# Designing a nanobody against a hydrogenase maturation protease

The target is a hydrogenase maturation protease from Cyanophyceae.

Target sequence: MSQYLIIGYGNTLRGDDGVGVRVAETIATQQWPAVQVLAVHQLTPELAENIASAKGVIFVDAVPSDAATVEVQPLQPIEIEETLGHTGDPRAILSLVKVLYGCCPAAWWVLIPGRNFEFGEELSPVTEKCLQEAISIIKKFTIN

Starting nanobody, numbered sequentially along its chain: EVQLVESGGGLVQAGGSLRLSCVASGISHSIEAVAWYRQPPGNERDWVATIVKEGGLYADSVKGRFTVSRDNAKNTLYLQMNSLEPEDTATYYCWDLRRNIWGQGTLVTVSS

Structure prediction before any mutation:
């Protein structure tokens, strides 16, 4: 039976860049039904099988921003270009999934504003507030 | 039987360049997705780069220094490594993601 897959990613040693991981870890402790949760440092090819078998996939990431609220974008695979080397863009791994499996689940990018990406484990106050907003948003996606 | 063979490794000074090759044999169709991984001495394998069709994906640690490409006529994939650093010292493997087949690896040593 297919589950939603929640992938929180980022570097927990770079301030707000760790917020995606924190969201994933928090959701895991709440033991939501019908979800699988992964917290990873970066999006690597090994994730393709998990994504391909999911009902839908939600990527949770930090973005440098002056915003005070979470942004949600629908995602589609894109043509991979030579210059596309950023491991934080989930459209790249969705393209890999499509090549390997011929299809790709519905996908969403939950973008949490980050202010401070310097070395450290602490989240800034605005990012901490948006962490809770992100969890609320993700819960509404996976319940329906 | 499908096999992947890496070559091109060796000893190089920091700042230097190497080009690794991954030759696939026993394949009736082109390889659509191949990843390069590396295993530094005493550590686990780390993802380096992936080629999907004509595009490349790169780990942050190598972006801007490494480039993947392919030659479909030769059934060969390349990893061009520039501006090498001692931290790039590792055994480099190619991985056919669809078939779950790994090569035997080629050693790259970057001296300071």
């Amino acid at each position: 039976m297919s589950q939603y897959l929640i992938i929180g990613y980022g570097n927990t040693l770079r301030g707000d860049d760790g917020v995606g991981v924190r969201v994933a870890e928090t959701i895991a402790t709440q033991q939501w039904p019908a979800v699988q949760v992964l917290a990873v440092h970066q999006l690597t090819p090994e994730l393709a099988e998990n994504i391909a078998s999911a009902k839908g996939v939600i990527f949770v990431d930090a973005v440098p921003s002056d915003a005070a609220t979470v942004e949600v974008q629908p995602l589609q695979p894109i043509e991979i270009e030579e210059t596309l080397g950023h491991t934080g863009d989930p459209r790249a791994i969705l393209s890999l999934v499509k090549v390997l499996y011929g299809c790709c689940p519905a996908a969403w990018w939950v973008l949490i504003p980050g202010r401070n990406f310097e070395f450290g484990e602490e989240l800034s106050p605005v990012t901490e507030k948006c962490l809770q907003e992100a969890i609320s948003i993700i819960k509404k996606f996976t319940i329906n | 039987e499908v096999q992947l063979v890496e070559s091109g490794g060796g000893l190089v000074q920091a700042g230097g360049s190497l080009r690794l090759s991954c030759v696939a044999s026993g394949i009736s169709h082109s390889i659509e997705a191949v990843a390069w991984y590396r295993q530094p001495p005493g550590n686990e394998r780390d993802w380096v780069a992936t080629i999907v069709k004509e595009g490349g994906l790169y780990a942050d640690s190598v972006k801007g220094r490494f480039t993947v490409s392919r030659d479909n006529a030769k059934n060969t994939l390349y990893l061009q490594m520039n501006s090498l650093e001692p931290e790039d010292t590792a055994t480099y493997y190619c991985w056919d993601l669809r078939r779950n087949i790994w090569g035997q690896g080629t050693l790259v040593t970057v001296s300071s």

All structures and binding outcomes here come from computer prediction, and none from laboratory measurement.

## The CDR loops and the target's helices

What happens when the nanobody's Tyr58 to Lys, in CDR2, is combined with Leu97 to Glu, in CDR3?

Prediction: The pair greatly underperforms the starting design in silico. Tyr58 only grazes the target, while Leu97 rests against target Pro45, Leu96 and Leu100. The variant has no reliable docked structure. Burying a charge in that nonpolar patch is plausibly costly, though this trial cannot separate the mutations.

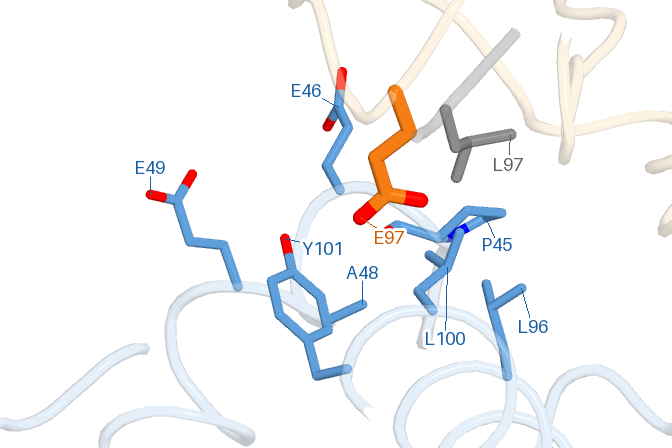
Leu97 to Glu near target Pro45, Leu96 and Leu100, with the old side chain gray, the new one orange and target residues blue. These views use one predicted model apiece and draw its polar contacts as dashes; the text goes by what most predictions agree on, which may be fewer bonds.

How does Leu97 to Ala fare alone?

Prediction: It is predicted to bind far worse than the start. No dependable binding mode emerges. Alanine is nonpolar, but probably too short to fill leucine's place against the target's helices.

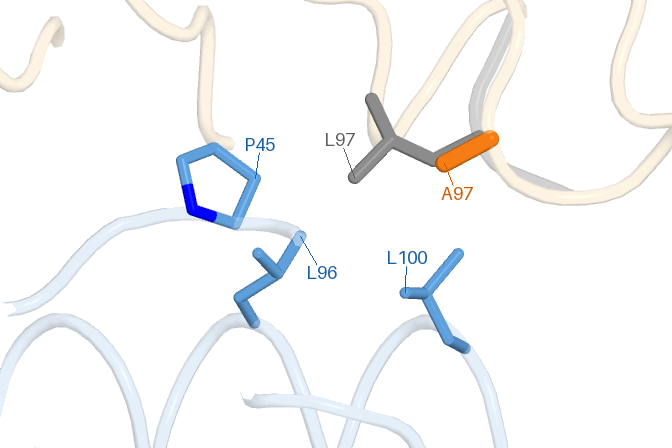
Leu97 to Ala, overlaid on the earlier pose, with target Pro45, Leu96 and Leu100.

And Leu97 to Tyr?

Prediction: This also underperforms by a wide margin in silico. The placement is again uncertain. With both smaller and larger replacements faring poorly, the patch seems to favor leucine's size and branched shape.

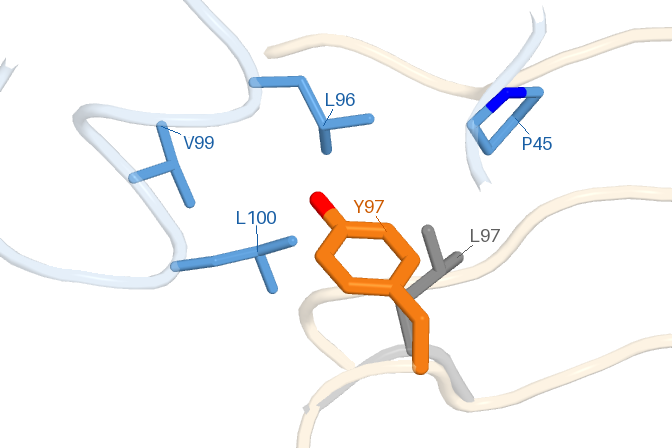
Leu97 to Tyr, overlaid on the earlier pose, with target Pro45, Leu96, Val99 and Leu100.

What about Ala35 to Gly in CDR1, with Val52 to Tyr in CDR2?

Prediction: The variant is predicted to bind much worse, so the start remains the running best. Ala35 brushes target Pro45, and Val52 nestles against target Ile80, Leu96 and Val99. The variant cannot be placed with confidence. Tyrosine may crowd valine's site, glycine may loosen the fold, or both.

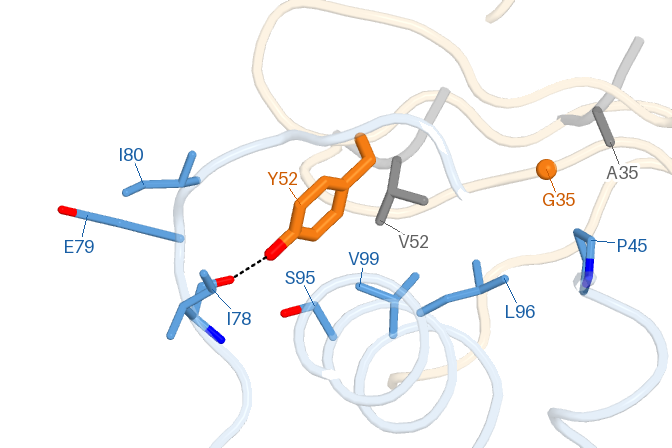
Val52 to Tyr and Ala35 to Gly, with target residues including Pro45, Ile80, Leu96 and Val99.

## CDR2 and the target's helices and loops

What does Thr50 to Tyr do in CDR2?

Prediction: It outperforms the start in silico and becomes the running best. Threonine hardly reaches target Pro45. Tyrosine lies against target Pro45 and Leu96 and hydrogen bonds to the target backbone at Ile93, so it probably supplies both nonpolar surface and a polar anchor. Nanobody Ala33 also meets target Leu100, and nanobody Asp60 gains a backbone hydrogen bond with target Gln42.

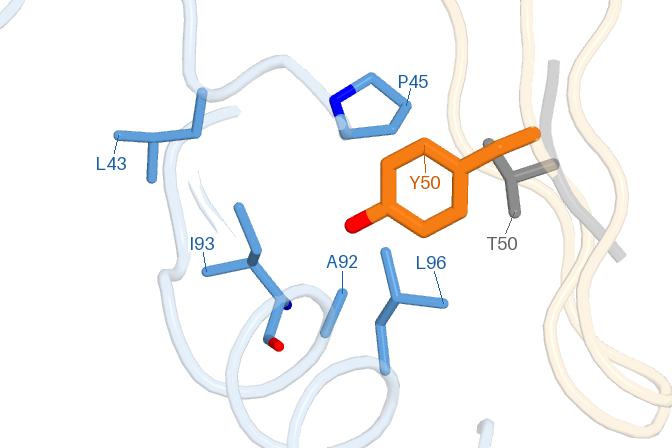
Thr50 to Tyr, with target Leu43, Pro45, Ala92, Ile93 and Leu96.

With Tyr50 in place, how does Ala59 to Leu in CDR2 fare?

Prediction: It is predicted to bind far worse than the running best. Both side chains merely skim target Gln42, so the contacts do not explain the drop.

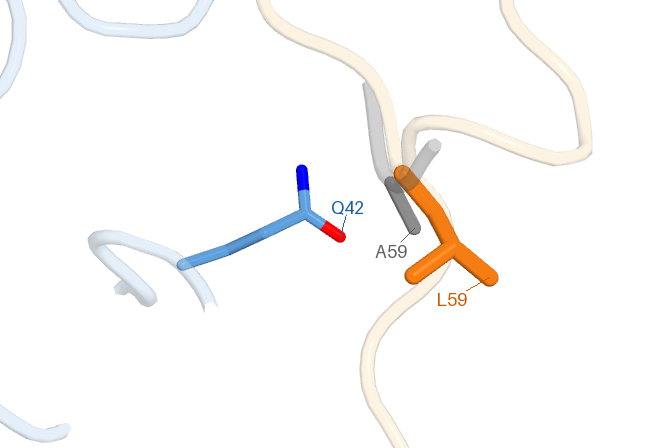
Ala59 to Leu beside target Gln42.

What follows from Gly55 to Ile, also in CDR2?

Prediction: This mutation is predicted to bind better and joins Tyr50 in the running best. Glycine makes no lasting contact, whereas isoleucine leans on target Glu82 and Leu84, probably burying more surface. Its neighbors shift too. Nanobody Val52 trades target Leu96 and Val99 for Ala92, nanobody Lys53 moves from target Val99 to Ile78, and nanobody Tyr58 gains a backbone hydrogen bond with target Gln42.

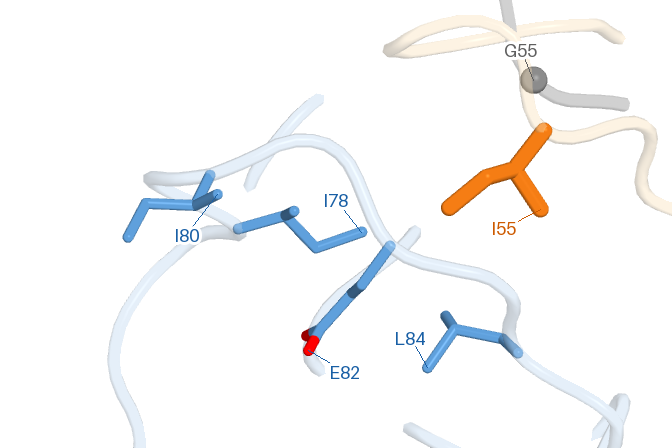
Gly55 to Ile, with target Ile78, Ile80, Glu82 and Leu84.

How does CDR2 respond to Lys53 to Arg together with Gly56 to Lys?

Prediction: The pair underperforms the running best in silico. Position 53 leaves target Ile78 for Val99, and Lys56 touches target Thr83 where glycine had no steady partner. Nanobody Val52 slips from target Ala92 and Ser95 back to Leu96 and Val99. Reversing the loop's earlier shift may be the cost, but neither mutation can be singled out.

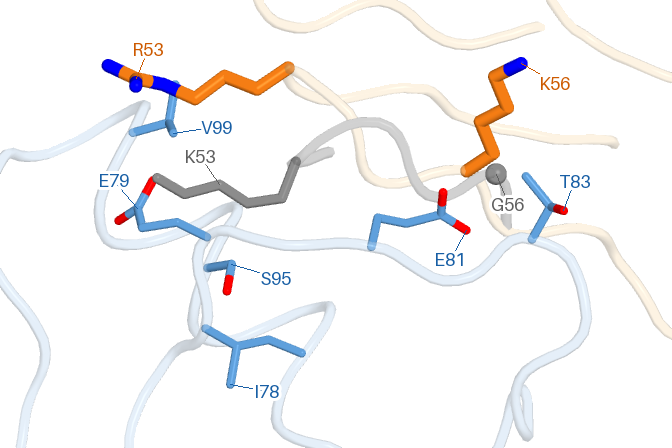
Lys53 to Arg and Gly56 to Lys, with target residues including Ile78, Thr83 and Val99.

## The rim and center of the interface

What is the effect of Glu32 to Asn in CDR1?

Prediction: It performs about level with the running best in silico and is not kept. Glutamate rests on target Val99, which the shorter asparagine only brushes. Neither that contact nor the charge seems to matter much.

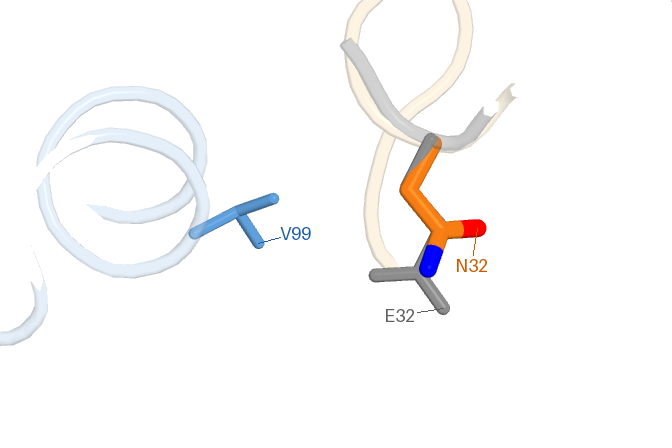
Glu32 to Asn beside target Val99.

Back in CDR2, what does Tyr50 to Met bring?

Prediction: Modelled binding is far worse. Methionine still covers target Pro45 and Leu96, but nanobody Val52 loses target Ala92, Lys53 loses target Ile78, and Tyr58 loses its bond with target Gln42. A flexible chain without a ring or hydroxyl may hold the loop less firmly.

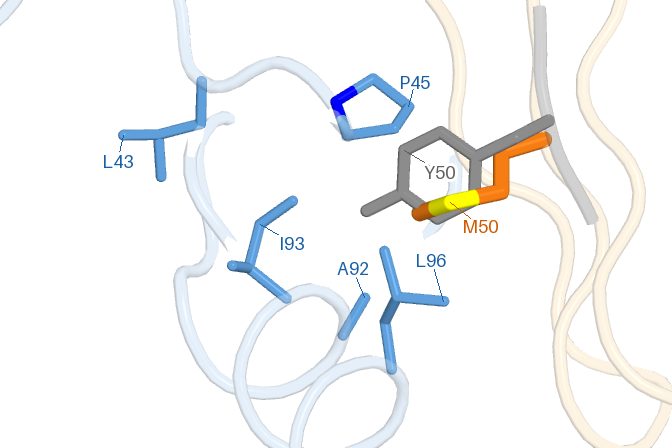
Tyr50 to Met, with target Leu43, Pro45, Ala92, Ile93 and Leu96.

Suppose Lys53 to Arg is paired with Arg99 to Asn in CDR3?

Prediction: Computed binding is essentially unchanged, and the running best stands. Where lysine lies against target Ile78, arginine hydrogen bonds to that residue's backbone, perhaps an even exchange. Nanobody position 99 makes no stable contact in either form.

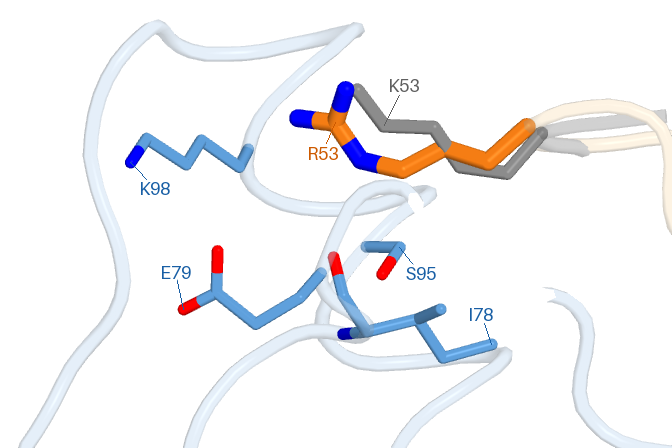
Lys53 to Arg, with target Ile78, Glu79, Ser95 and Lys98.

And Lys53 to Arg with His29 to Tyr in CDR1?

Prediction: This pair outperforms the running best in silico, and both mutations are carried forward. Arg53 rests on target Ile78 as lysine did, and position 29 has no steady contact before or after. Nanobody Ala33 even loses target Leu100, and nanobody Arg98 loses a hydrogen bond to the target backbone at Val99. The contacts leave the gain unexplained, and neither mutation can be credited alone.

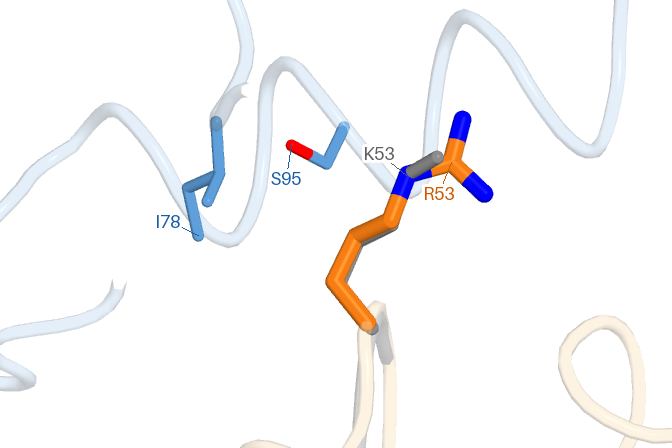
Lys53 to Arg, with target Ile78 and Ser95.

## CDR2 from target Gln42 to Ile78

How does the new running best take Ala59 to Pro?

Prediction: The variant is predicted to bind much worse. Proline, like alanine, scarcely meets target Gln42. Nanobody Tyr37 and Lys63 gain contacts, but Val52, Arg53 and Tyr58 lose theirs with target Ala92, Ile78 and Gln42, respectively. Since leucine also fares poorly, position 59 may need a small residue that leaves the backbone undisturbed.

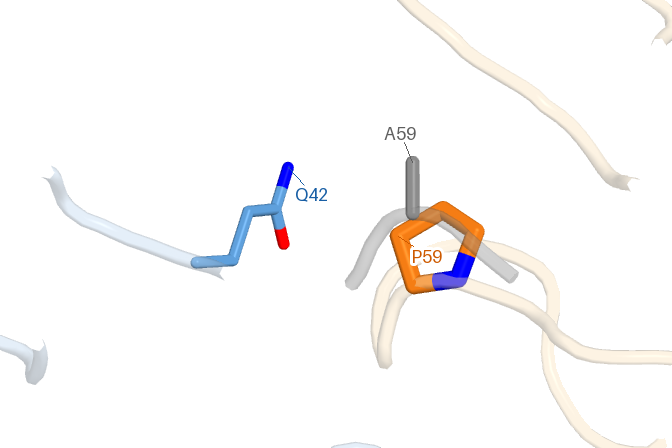
Ala59 to Pro beside target Gln42.

What does Tyr58 to Lys do on its own?

Prediction: It underperforms severely in silico. The backbone hydrogen bond with target Gln42 disappears, and lysine only grazes target Thr87. Nanobody Val52 and Arg53 slide from target Ala92, Ser95 and Ile78 toward Leu96 and Val99. Although the lost bond involves backbone, the tyrosine side chain may help position it.

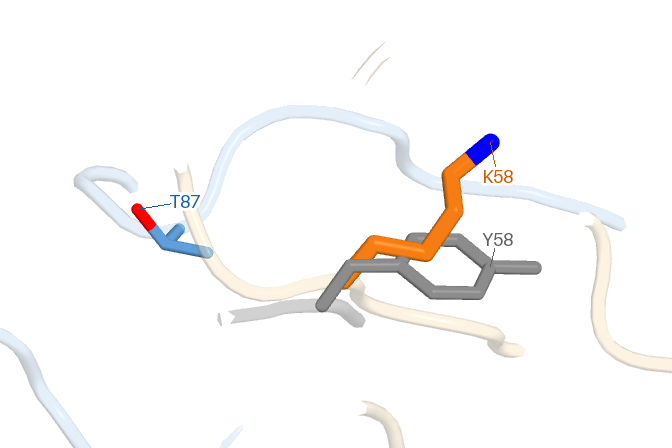
Tyr58 to Lys beside target Thr87.

What about Tyr50 to Lys?

Prediction: Binding is predicted to be far worse. Tyrosine covers target Pro45 and Leu96 and bonds to the target backbone at Ile93, while the lysine variant has no trustworthy docked structure. Like methionine, lysine lacks the ring and hydroxyl, and it brings a charge to a largely nonpolar site.

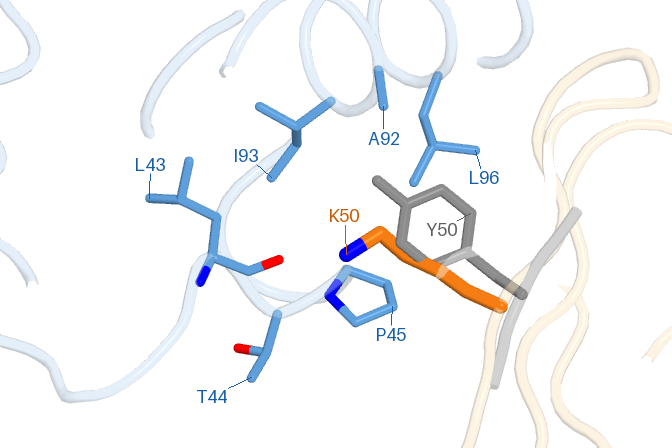
Tyr50 to Lys, overlaid on the earlier pose, with target residues including Pro45, Ile93 and Leu96.

How does Tyr58 to Trp compare with the running best?

Prediction: It greatly underperforms in silico. Tryptophan settles on target Gly85, and both position 58 and nanobody Asp60 lose hydrogen bonding to target Gln42. Nanobody Val52 and Arg53 again drift toward target Val99. Taken with lysine, this suggests that tyrosine's particular fit matters and an aromatic ring is not enough.

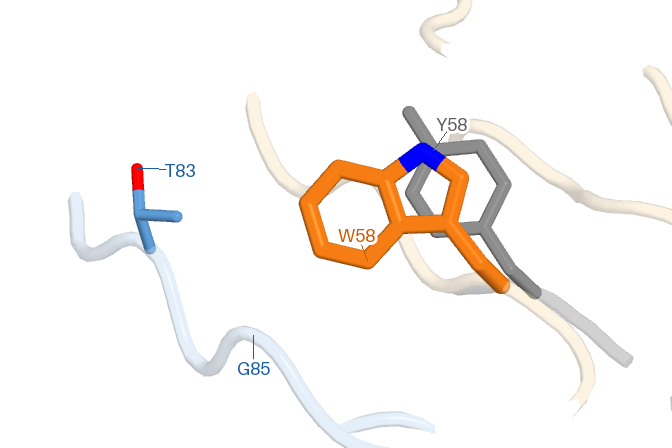
Tyr58 to Trp, with target Thr83 and Gly85.

What happens with Ile55 to Thr in CDR2?

Prediction: The variant is predicted to bind worse and is not kept. In the running best, Ile55 now rests on target Ile78, whereas threonine sits on Ile80. Nanobody Tyr50 loses its bond to target Ile93, and Val52 trades target Ala92 and Ser95 for Ile80 and Val99. The smaller, more polar side chain probably braces the loop less well.

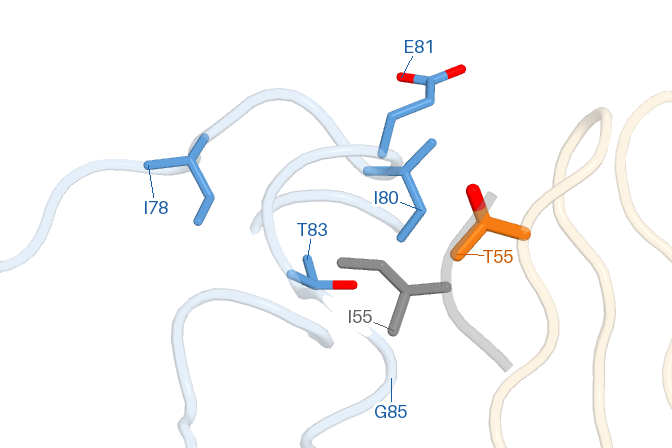
Ile55 to Thr, with target residues including Ile78 and Ile80.

## The interface as a whole

The overall best carries His29 to Tyr, Thr50 to Tyr, Lys53 to Arg and Gly55 to Ile. It is predicted to bind far better than the start, with a confidently modelled interface.

Final sequence: EVQLVESGGGLVQAGGSLRLSCVASGISYSIEAVAWYRQPPGNERDWVAYIVREIGLYADSVKGRFTVSRDNAKNTLYLQMNSLEPEDTATYYCWDLRRNIWGQGTLVTVSS

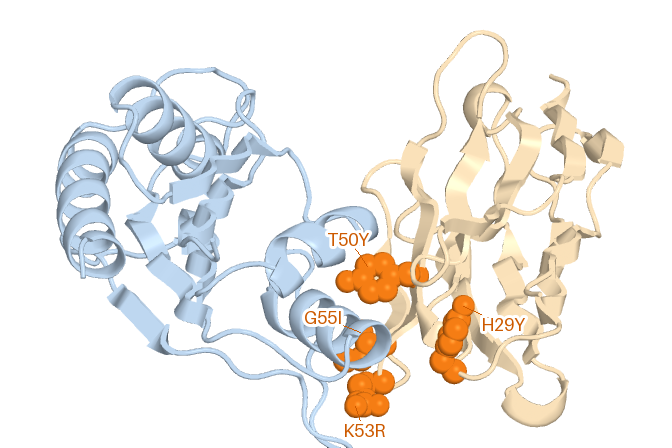
The final complex, with the target pale blue, the nanobody pale orange and side chains that differ from the start as orange spheres.

The predictions favor close-fitting cover for the target's nonpolar patch at Pro45, Leu96 and Leu100. The nanobody provides leucine at 97 and tyrosine at 50, which also reaches the target backbone at Ile93. They further favor a CDR2 with compact Val52 against target Ala92 and Ser95, and nonpolar Ile55 beside a long Arg or Lys at 53 against target Ile78.

Around target Gln42, the favored nanobody residues are Tyr58 and a small Ala59. The framework adds hydrogen bonds from Asp60 to target His41 and Gln42, Tyr37 to target Glu46, and Lys63 to target Thr87, while nanobody Trp47 and Trp95 add aromatic packing. None of these five was varied.

The predictions argue against charge in the nonpolar patch, resizing Leu97, replacing Tyr50 or Tyr58, putting bulk or proline at 59, and making position 55 smaller or more polar.